User: The target is AAR022Wp, a protein from the Saccharomycetaceae yeasts, or possibly one domain of it. Its sequence is MTEEPVTKKKRVEGRDGVRPSPTADEPGMPRSTLYISNLNDQVKISTLRTNLYLLFSTFGEVLRIAMSPKLRGQAFVVLSTVDEANLAMISLKDESFFGKPLRIQFSKSDMKEV

The binder is an antibody Fv, with each chain numbered sequentially, and it starts as VH: QVQLQESGPGLVKPSETLSLTCTVSGGSISDDYGWWGWIRQPPGKGLEWIGSILNEGITLYNPSLKSRVTISVDTSKNQFSLKMNSMTAADTAVYYCAREELLERRRRPGRPLFAFDYWGQGTLVTVSS VL: QSALTQPPSVSGAPGQRVAISCTGSSAINIGKGGVHWYQQLPRTAPKLLIYGNSDRPSGVPDRFSGSQSGTSASLVITGLQPEDEADYFCQSYDSRLGARVFGTGTKVTVL

Computed backbone of the complex, before any changes:
Amino acid sequence: MTEEPVTKKKRVEGRDGVRPSPTADEPGMPRSTLYISNLNDQVKISTLRTNLYLLFSTFGEVLRIAMSPKLRGQAFVVLSTVDEANLAMISLKDESFFGKPLRIQFSKSDMKEV
Amino acid sequence: QVQLQESGPGLVKPSETLSLTCTVSGGSISDDYGWWGWIRQPPGKGLEWIGSILNEGITLYNPSLKSRVTISVDTSKNQFSLKMNSMTAADTAVYYCAREELLERRRRPGRPLFAFDYWGQGTLVTVSS
Amino acid sequence: QSALTQPPSVSGAPGQRVAISCTGSSAINIGKGGVHWYQQLPRTAPKLLIYGNSDRPSGVPDRFSGSQSGTSASLVITGLQPEDEADYFCQSYDSRLGARVFGTGTKVTVL
């Protein structure tokens, strides 16, 4: 029903100072940006973005979801606060998303916003 | 318009498993994005969220109940279900199914928010000793 | 027990104003996730009355209004009518539990 959510608040820099980080086992410093990996790349990016928006909107204000065809199975979700991001990570730990377990980490960059 | 109807047994023996089903009509679990939830209310008391499932199979549970609750979806029947193990007298309650939809803000700037905008009629489940 | 506290009851005569408070901690995320209000008429299911602190769904009279400040939210009913006699529940999210949390409930009695 709903296409990609539209928000008037765009607080993320262009291609952004944040690079995907595949270091899955190292916990990052708490940040308001989450790095999501192990997404089902057989699902369209637009569908993944919409469902990530719906899922993470439960835990806080989603400022941006960054996805690219060049970064298969990966996304960055920028939330308004570190507390919201931490809550999302705790709540979604080990949950299946489109048949694959979500891998969620704090972004390793010191970037405030993506 | 979306309608929800709970079905299942009204009487459960102690230590047995409760199994309830919510049938959705006027809408589609697979097409109408939202959280599909179960909430209960002991007689004369308040509301307790049990858990909710997002259409794509992600389930969130009340931590106090998580060890004995399973929520699932059958999209072919347009239903979602609750199973709750090890029932006791304390689990006697009216059980509601409900849809949590992402609603747009109208009066204030801000993000859309999930709220339980559709509820079933509720079904009383009594756990007899 | 719930981390969203409401008075157990309030009462008023027809035409009067009543207010119901809903108080939580910063862990409940009242300021960020918004507070929703549900009306539960006797022997019926809850009905969404207010969402996002102050928004009314279609069909809810404007004599129902909501607001939020800090860790507290309020539902106000003006022009109280006999059919407003019901239980009222606030709802938000508890970041300590990662869960949806309902308030303790308030019975409104119309005198």

Which site are we looking at?

Model: The site centers on the target helix running through T47 to T58 and the loop after it, with nearby helix, strand and loop residues between S80 and F98. None of these antibodies has been made or assayed, so every structure and binding effect here is a prediction.

User: What happens with heavy-chain F114T and light-chain K32R together?

Model: This candidate is predicted to bind far better. The starting antibody has no reliable placement on the target. Now heavy-chain T114, in CDR-H3, rests against target L54, while light-chain R32, in CDR-L1, lies against target E84 and forms a salt bridge with it. Arginine's broad charged tip suits a carboxylate, but neither substitution can be credited alone. Both go into the working design.

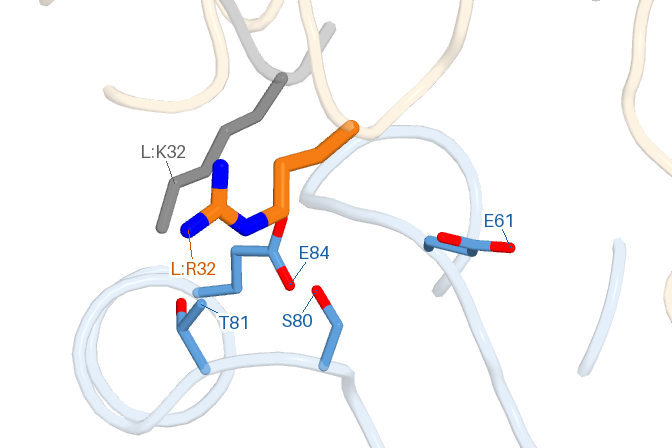
Light-chain K32R near target E61, S80, T81 and E84, with the old side chain gray, the new one orange and target residues blue. Each close-up shows one of several predicted models, with close polar atoms joined by dashes; the text counts only contacts that most of the models share.

User: What about heavy-chain W35F with heavy-chain R105L?

Model: The pair is predicted to be severely damaging. In the working design, W35 in CDR-H1 covers target L54 and L55 and hydrogen-bonds to the L54 backbone, while R105 in CDR-H3 forms a salt bridge with target E61. Phenylalanine lacks tryptophan's ring NH, and leucine has no charge. The candidate has no dependable binding arrangement, and either loss could be responsible.

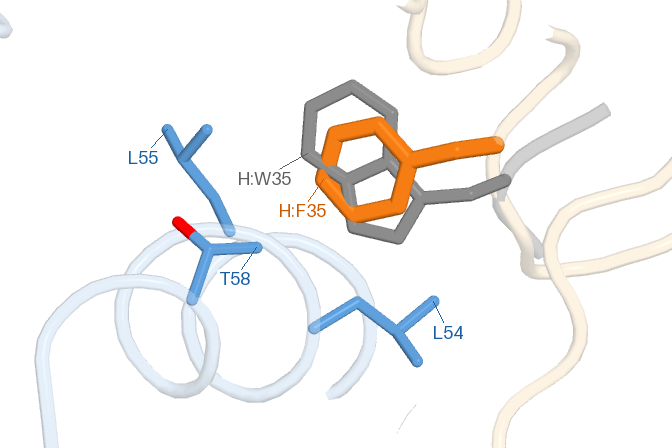
Heavy-chain W35F beside target L54, L55 and T58.

User: And heavy-chain R105A on its own?

Model: It is predicted to bind much worse. The salt bridge to target E61 disappears, and alanine makes no consistent contact in its place. That suggests the long, positive side chain matters in its own right, so R105 stays.

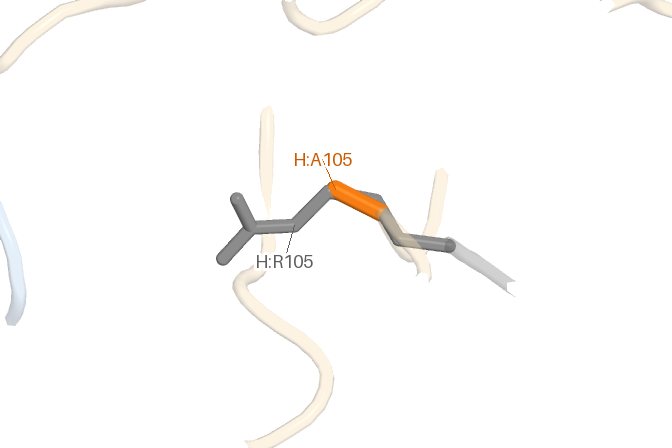
Heavy-chain R105A, with the old binder overlaid on the new pose and no target residue near enough to draw.

User: How does heavy-chain I58M fare?

Model: The prediction is strongly deleterious. I58, in CDR-H2, sits against target L55 and E95, and methionine keeps both while reaching L92. Light-chain Y93 also settles against target T58. However, heavy-chain R111 loses its hydrogen bond to the target L63 backbone, and light-chain S95 no longer rests on target F59. Those distant losses may outweigh the gains, though the local contacts do not explain the drop.

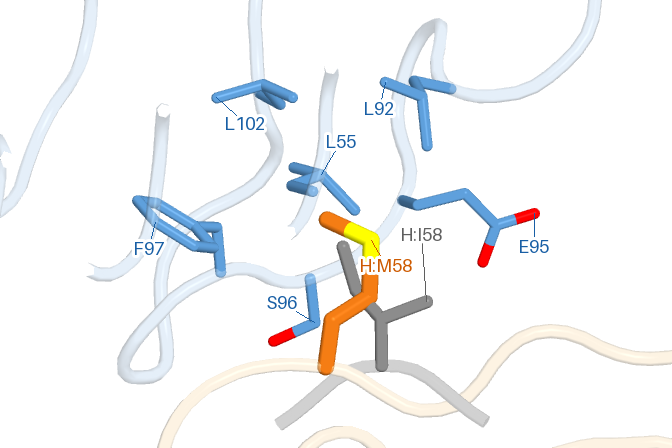
Heavy-chain I58M among target L55, L92, E95, S96, F97 and L102.

User: What does light-chain S95T do?

Model: It is predicted to be neutral. Serine and threonine both lie against target F59 from this CDR-L3 position, although the antibody's placement shifts. The extra methyl group seems to be accommodated without benefit, and the working design keeps serine.

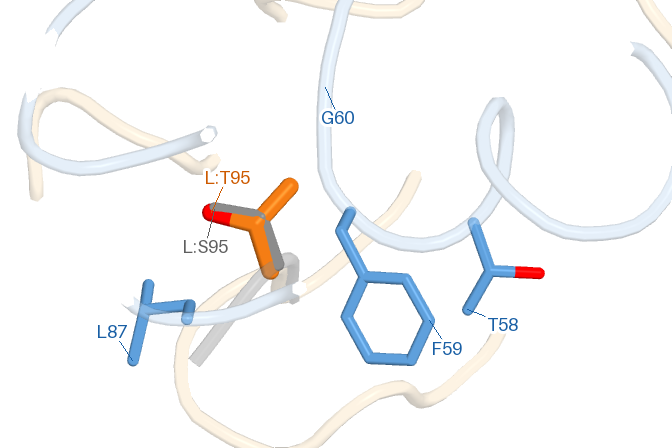
Light-chain S95T near target T58, F59, G60 and L87, with the old binder overlaid on the new pose.

User: Suppose heavy-chain L102M is combined with light-chain R32Y.

Model: That combination is predicted to be very harmful. Heavy-chain L102, in CDR-H3, normally nestles against target Y53 and L54, and light-chain R32 pairs with target E84. Methionine changes the hydrophobic shape, tyrosine removes the charge, and no credible complex emerges. Their separate effects cannot be told apart.

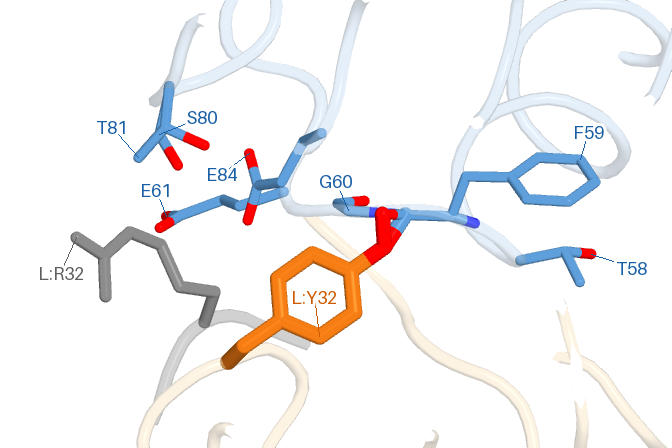
Light-chain R32Y near target T58, F59, G60, E61, S80, T81 and E84.

User: What about heavy-chain R105Y with light-chain Y93R?

Model: This candidate is predicted to bind worse. Heavy-chain Y105 gives up the salt bridge to target E61 and finds no lasting partner. In CDR-L3, Y93 only grazes target T58, whereas R93 lies against it and hydrogen-bonds to the target S57 backbone. The antibody shifts, and the backbone hydrogen bond to target Y53 passes from heavy-chain G110 to P112. Losing the salt bridge is a plausible cause, given R105A, but the light-chain effect is not isolated. Neither substitution is kept.

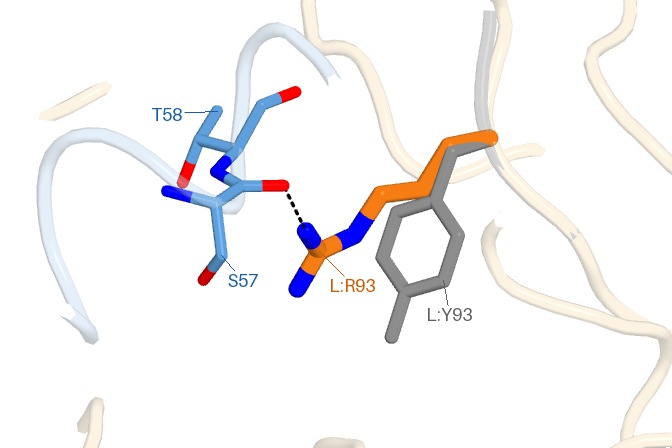
Light-chain Y93R beside target S57 and T58, with the old binder overlaid on the new pose.

User: How does heavy-chain I58F compare with the working design?

Model: It is predicted to be advantageous. Phenylalanine retains isoleucine's contacts with target L55 and E95 and adds L92, although heavy-chain Y33 loses touch with target N51. Methionine reaches the same residues and fares badly, so reach alone is not the explanation. A rigid, flat ring may fit this largely hydrophobic patch better than a flexible chain. F58 joins the working design.

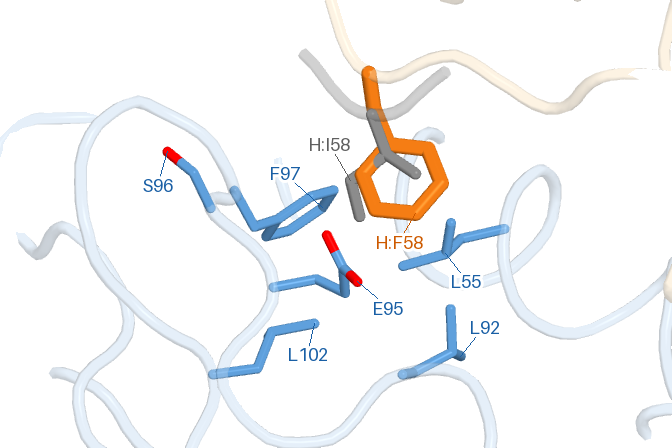
Heavy-chain I58F among target L55, L92, E95, S96, F97 and L102.

User: And heavy-chain L54F?

Model: Here the predicted binding is far worse. This CDR-H2 leucine meets the target's own L54, whereas phenylalanine contacts target T47, N51 and F98, and the antibody moves. Heavy-chain T114 picks up target L54, but heavy-chain Y33, F58 and L60 lose their respective contacts with target T47, L55 and T58. The larger ring probably pushes its neighbors off the helix, and leucine is retained.

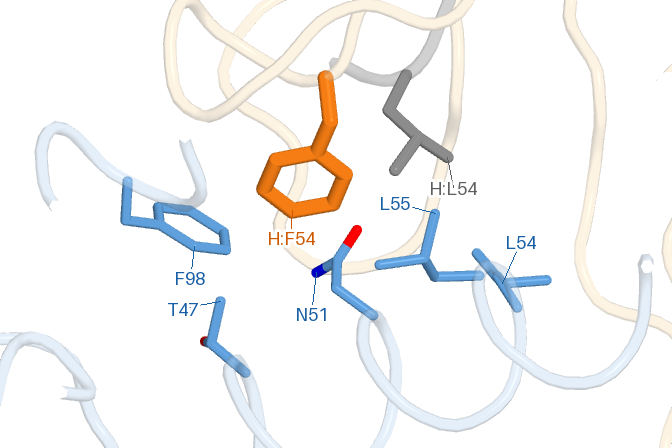
Heavy-chain L54F near target T47, N51, L54, L55 and F98.

User: What comes of heavy-chain Y33F plus heavy-chain G34N?

Model: These CDR-H1 substitutions are predicted to be deleterious together. Y33 lies against target T47 and T50, while F33 keeps T47 and trades T50 for N51. Position 34 only brushes target L54 either way, and heavy-chain E56 gains contact with target F97. Losing the hydroxyl or glycine's backbone freedom might matter, but the contacts give no clear cause.

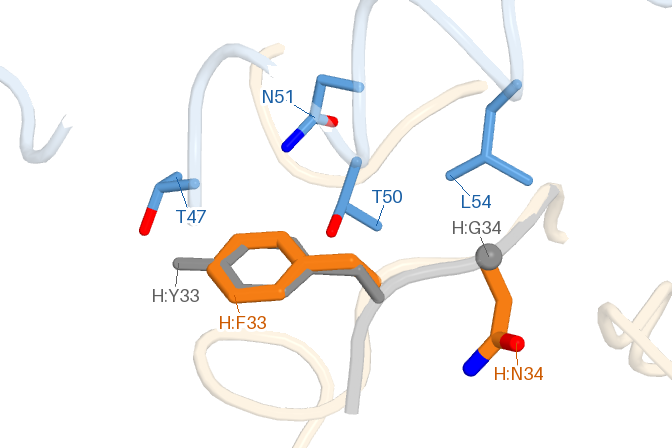
Heavy-chain Y33F and G34N near target T47, T50, N51 and L54.

User: And heavy-chain G34S with heavy-chain E100V?

Model: The prediction is that they are highly damaging. G34 and the CDR-H3 residue E100 each merely skim target L54, yet with serine and valine the antibody has no trustworthy placement. The original residues may support the loop shapes. Both candidates that replace G34 fare worse, but each carries another substitution, so a need for glycine is unproven.

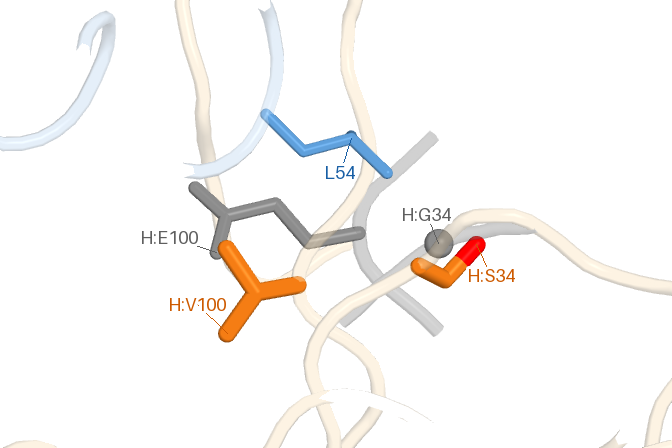
Heavy-chain G34S and E100V beside target L54.

User: What is the effect of light-chain S95D?

Model: It is predicted to bind much worse. In the current working design, S95 rests on target F59 and hydrogen-bonds to its backbone. With aspartate, no reliable complex is modelled. Since threonine is tolerated earlier, the likely problem is replacing a neutral hydroxyl with a negative charge beside an aromatic residue.

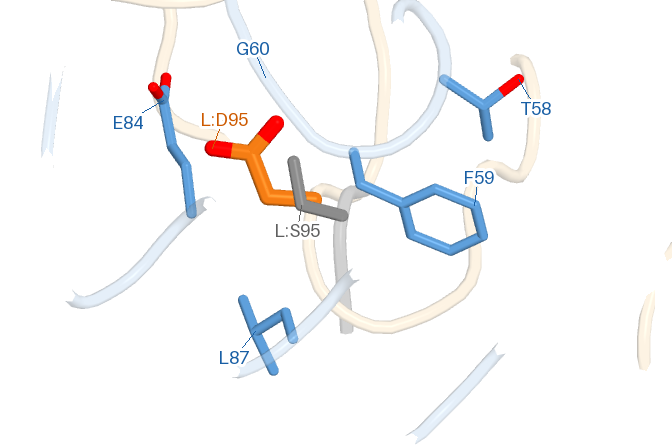
Light-chain S95D near target T58, F59, G60, E84 and L87, with the variant overlaid on the earlier design's pose.

User: How about light-chain G98H?

Model: That is predicted to be very harmful. G98, in CDR-L3, makes only glancing contact with target T58 and F59, while histidine reaches target L87 instead. Light-chain S95 stops resting on target F59, light-chain R96 loses target L87, and light-chain R100 loses its hydrogen bond to target T58. The bulky ring appears to disturb the surrounding loop.

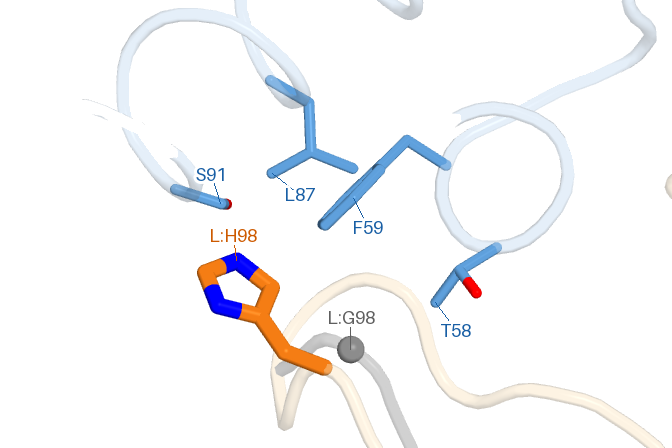
Light-chain G98H near target T58, F59, L87 and S91.

User: And light-chain G98A?

Model: Alanine is predicted to be beneficial. Its methyl group sits against target F59, which glycine hardly reaches, and light-chain R100 now also lies against target T58. Taken with the histidine result, this suggests a gap with room for only a small side chain. A98 enters the working design.

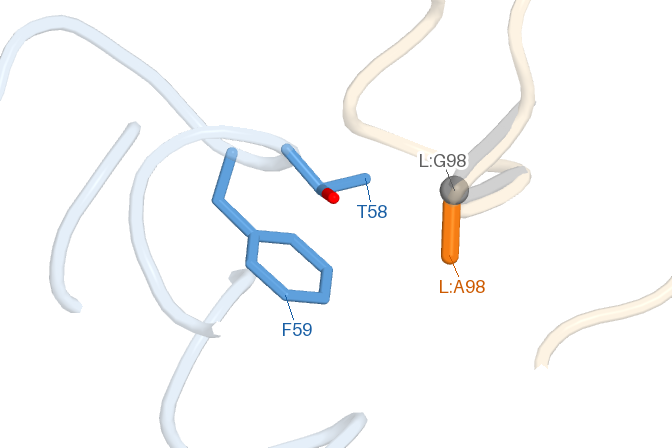
Light-chain G98A beside target T58 and F59.

User: What does heavy-chain L102I do?

Model: It is predicted to bind far worse. Leucine contacts target Y53 and L54, but isoleucine keeps only L54. Light-chain R32 regains a salt bridge with target E84, yet heavy-chain L60 leaves target T58, and hydrogen bonds from heavy-chain G110 to target Y53 and from light-chain S95 to target F59 are lost. Branching nearer the backbone probably spoils the fit, so leucine remains.

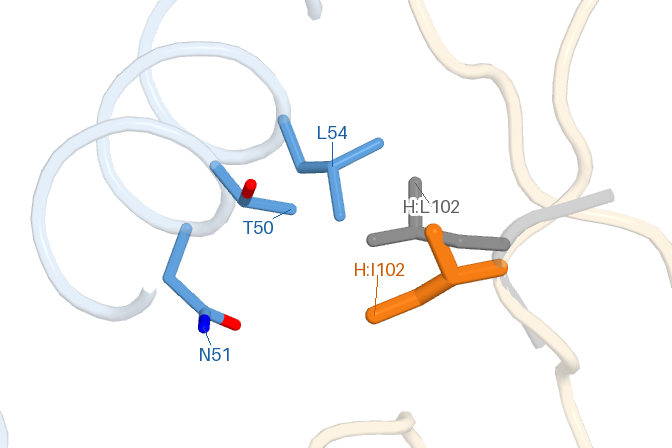
Heavy-chain L102I near target T50, N51 and L54, with the old binder overlaid on the new pose.

User: Which design is best overall?

Model: The one carrying heavy-chain I58F and F114T with light-chain K32R and G98A. It is predicted to bind far better than the start, with a confidently modelled interface. Its sequence is VH: QVQLQESGPGLVKPSETLSLTCTVSGGSISDDYGWWGWIRQPPGKGLEWIGSILNEGFTLYNPSLKSRVTISVDTSKNQFSLKMNSMTAADTAVYYCAREELLERRRRPGRPLTAFDYWGQGTLVTVSS VL: QSALTQPPSVSGAPGQRVAISCTGSSAINIGRGGVHWYQQLPRTAPKLLIYGNSDRPSGVPDRFSGSQSGTSASLVITGLQPEDEADYFCQSYDSRLAARVFGTGTKVTVL

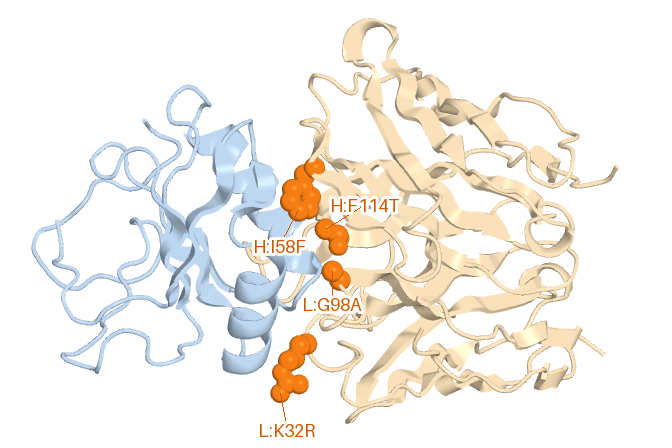
The whole final complex, with the target pale blue, the binder pale orange and side chains that differ from the start as orange spheres.

User: So what does this target want from a binder?

Model: The predictions favor closely fitted hydrophobic side chains over target Y53, L54 and L55: heavy-chain W35, leucines at heavy-chain 54 and 102, and phenylalanine at heavy-chain 58, extending to target L92. Heavy-chain Y33 and E56 flank these, meeting target T47 and T50, and F97 and F98, respectively.

Target E61 favors positive charge, supplied by heavy-chain R105 and R108. Around target T58 and F59, the predictions favor a small hydroxyl residue at light-chain 95 and alanine at light-chain 98, with light-chain R100 hydrogen-bonding to T58. Light-chain R32 ends up against target T81 and E84 without a salt bridge, and heavy-chain T114 has no clear final contact, so their individual value remains uncertain.

The predictions argue against removing the charge at heavy-chain 105, adding negative charge at light-chain 95, and putting bulky rings at heavy-chain 54 or light-chain 98. They also disfavor methionine at heavy-chain 58 and isoleucine at heavy-chain 102, where shape seems to matter as much as hydrophobicity.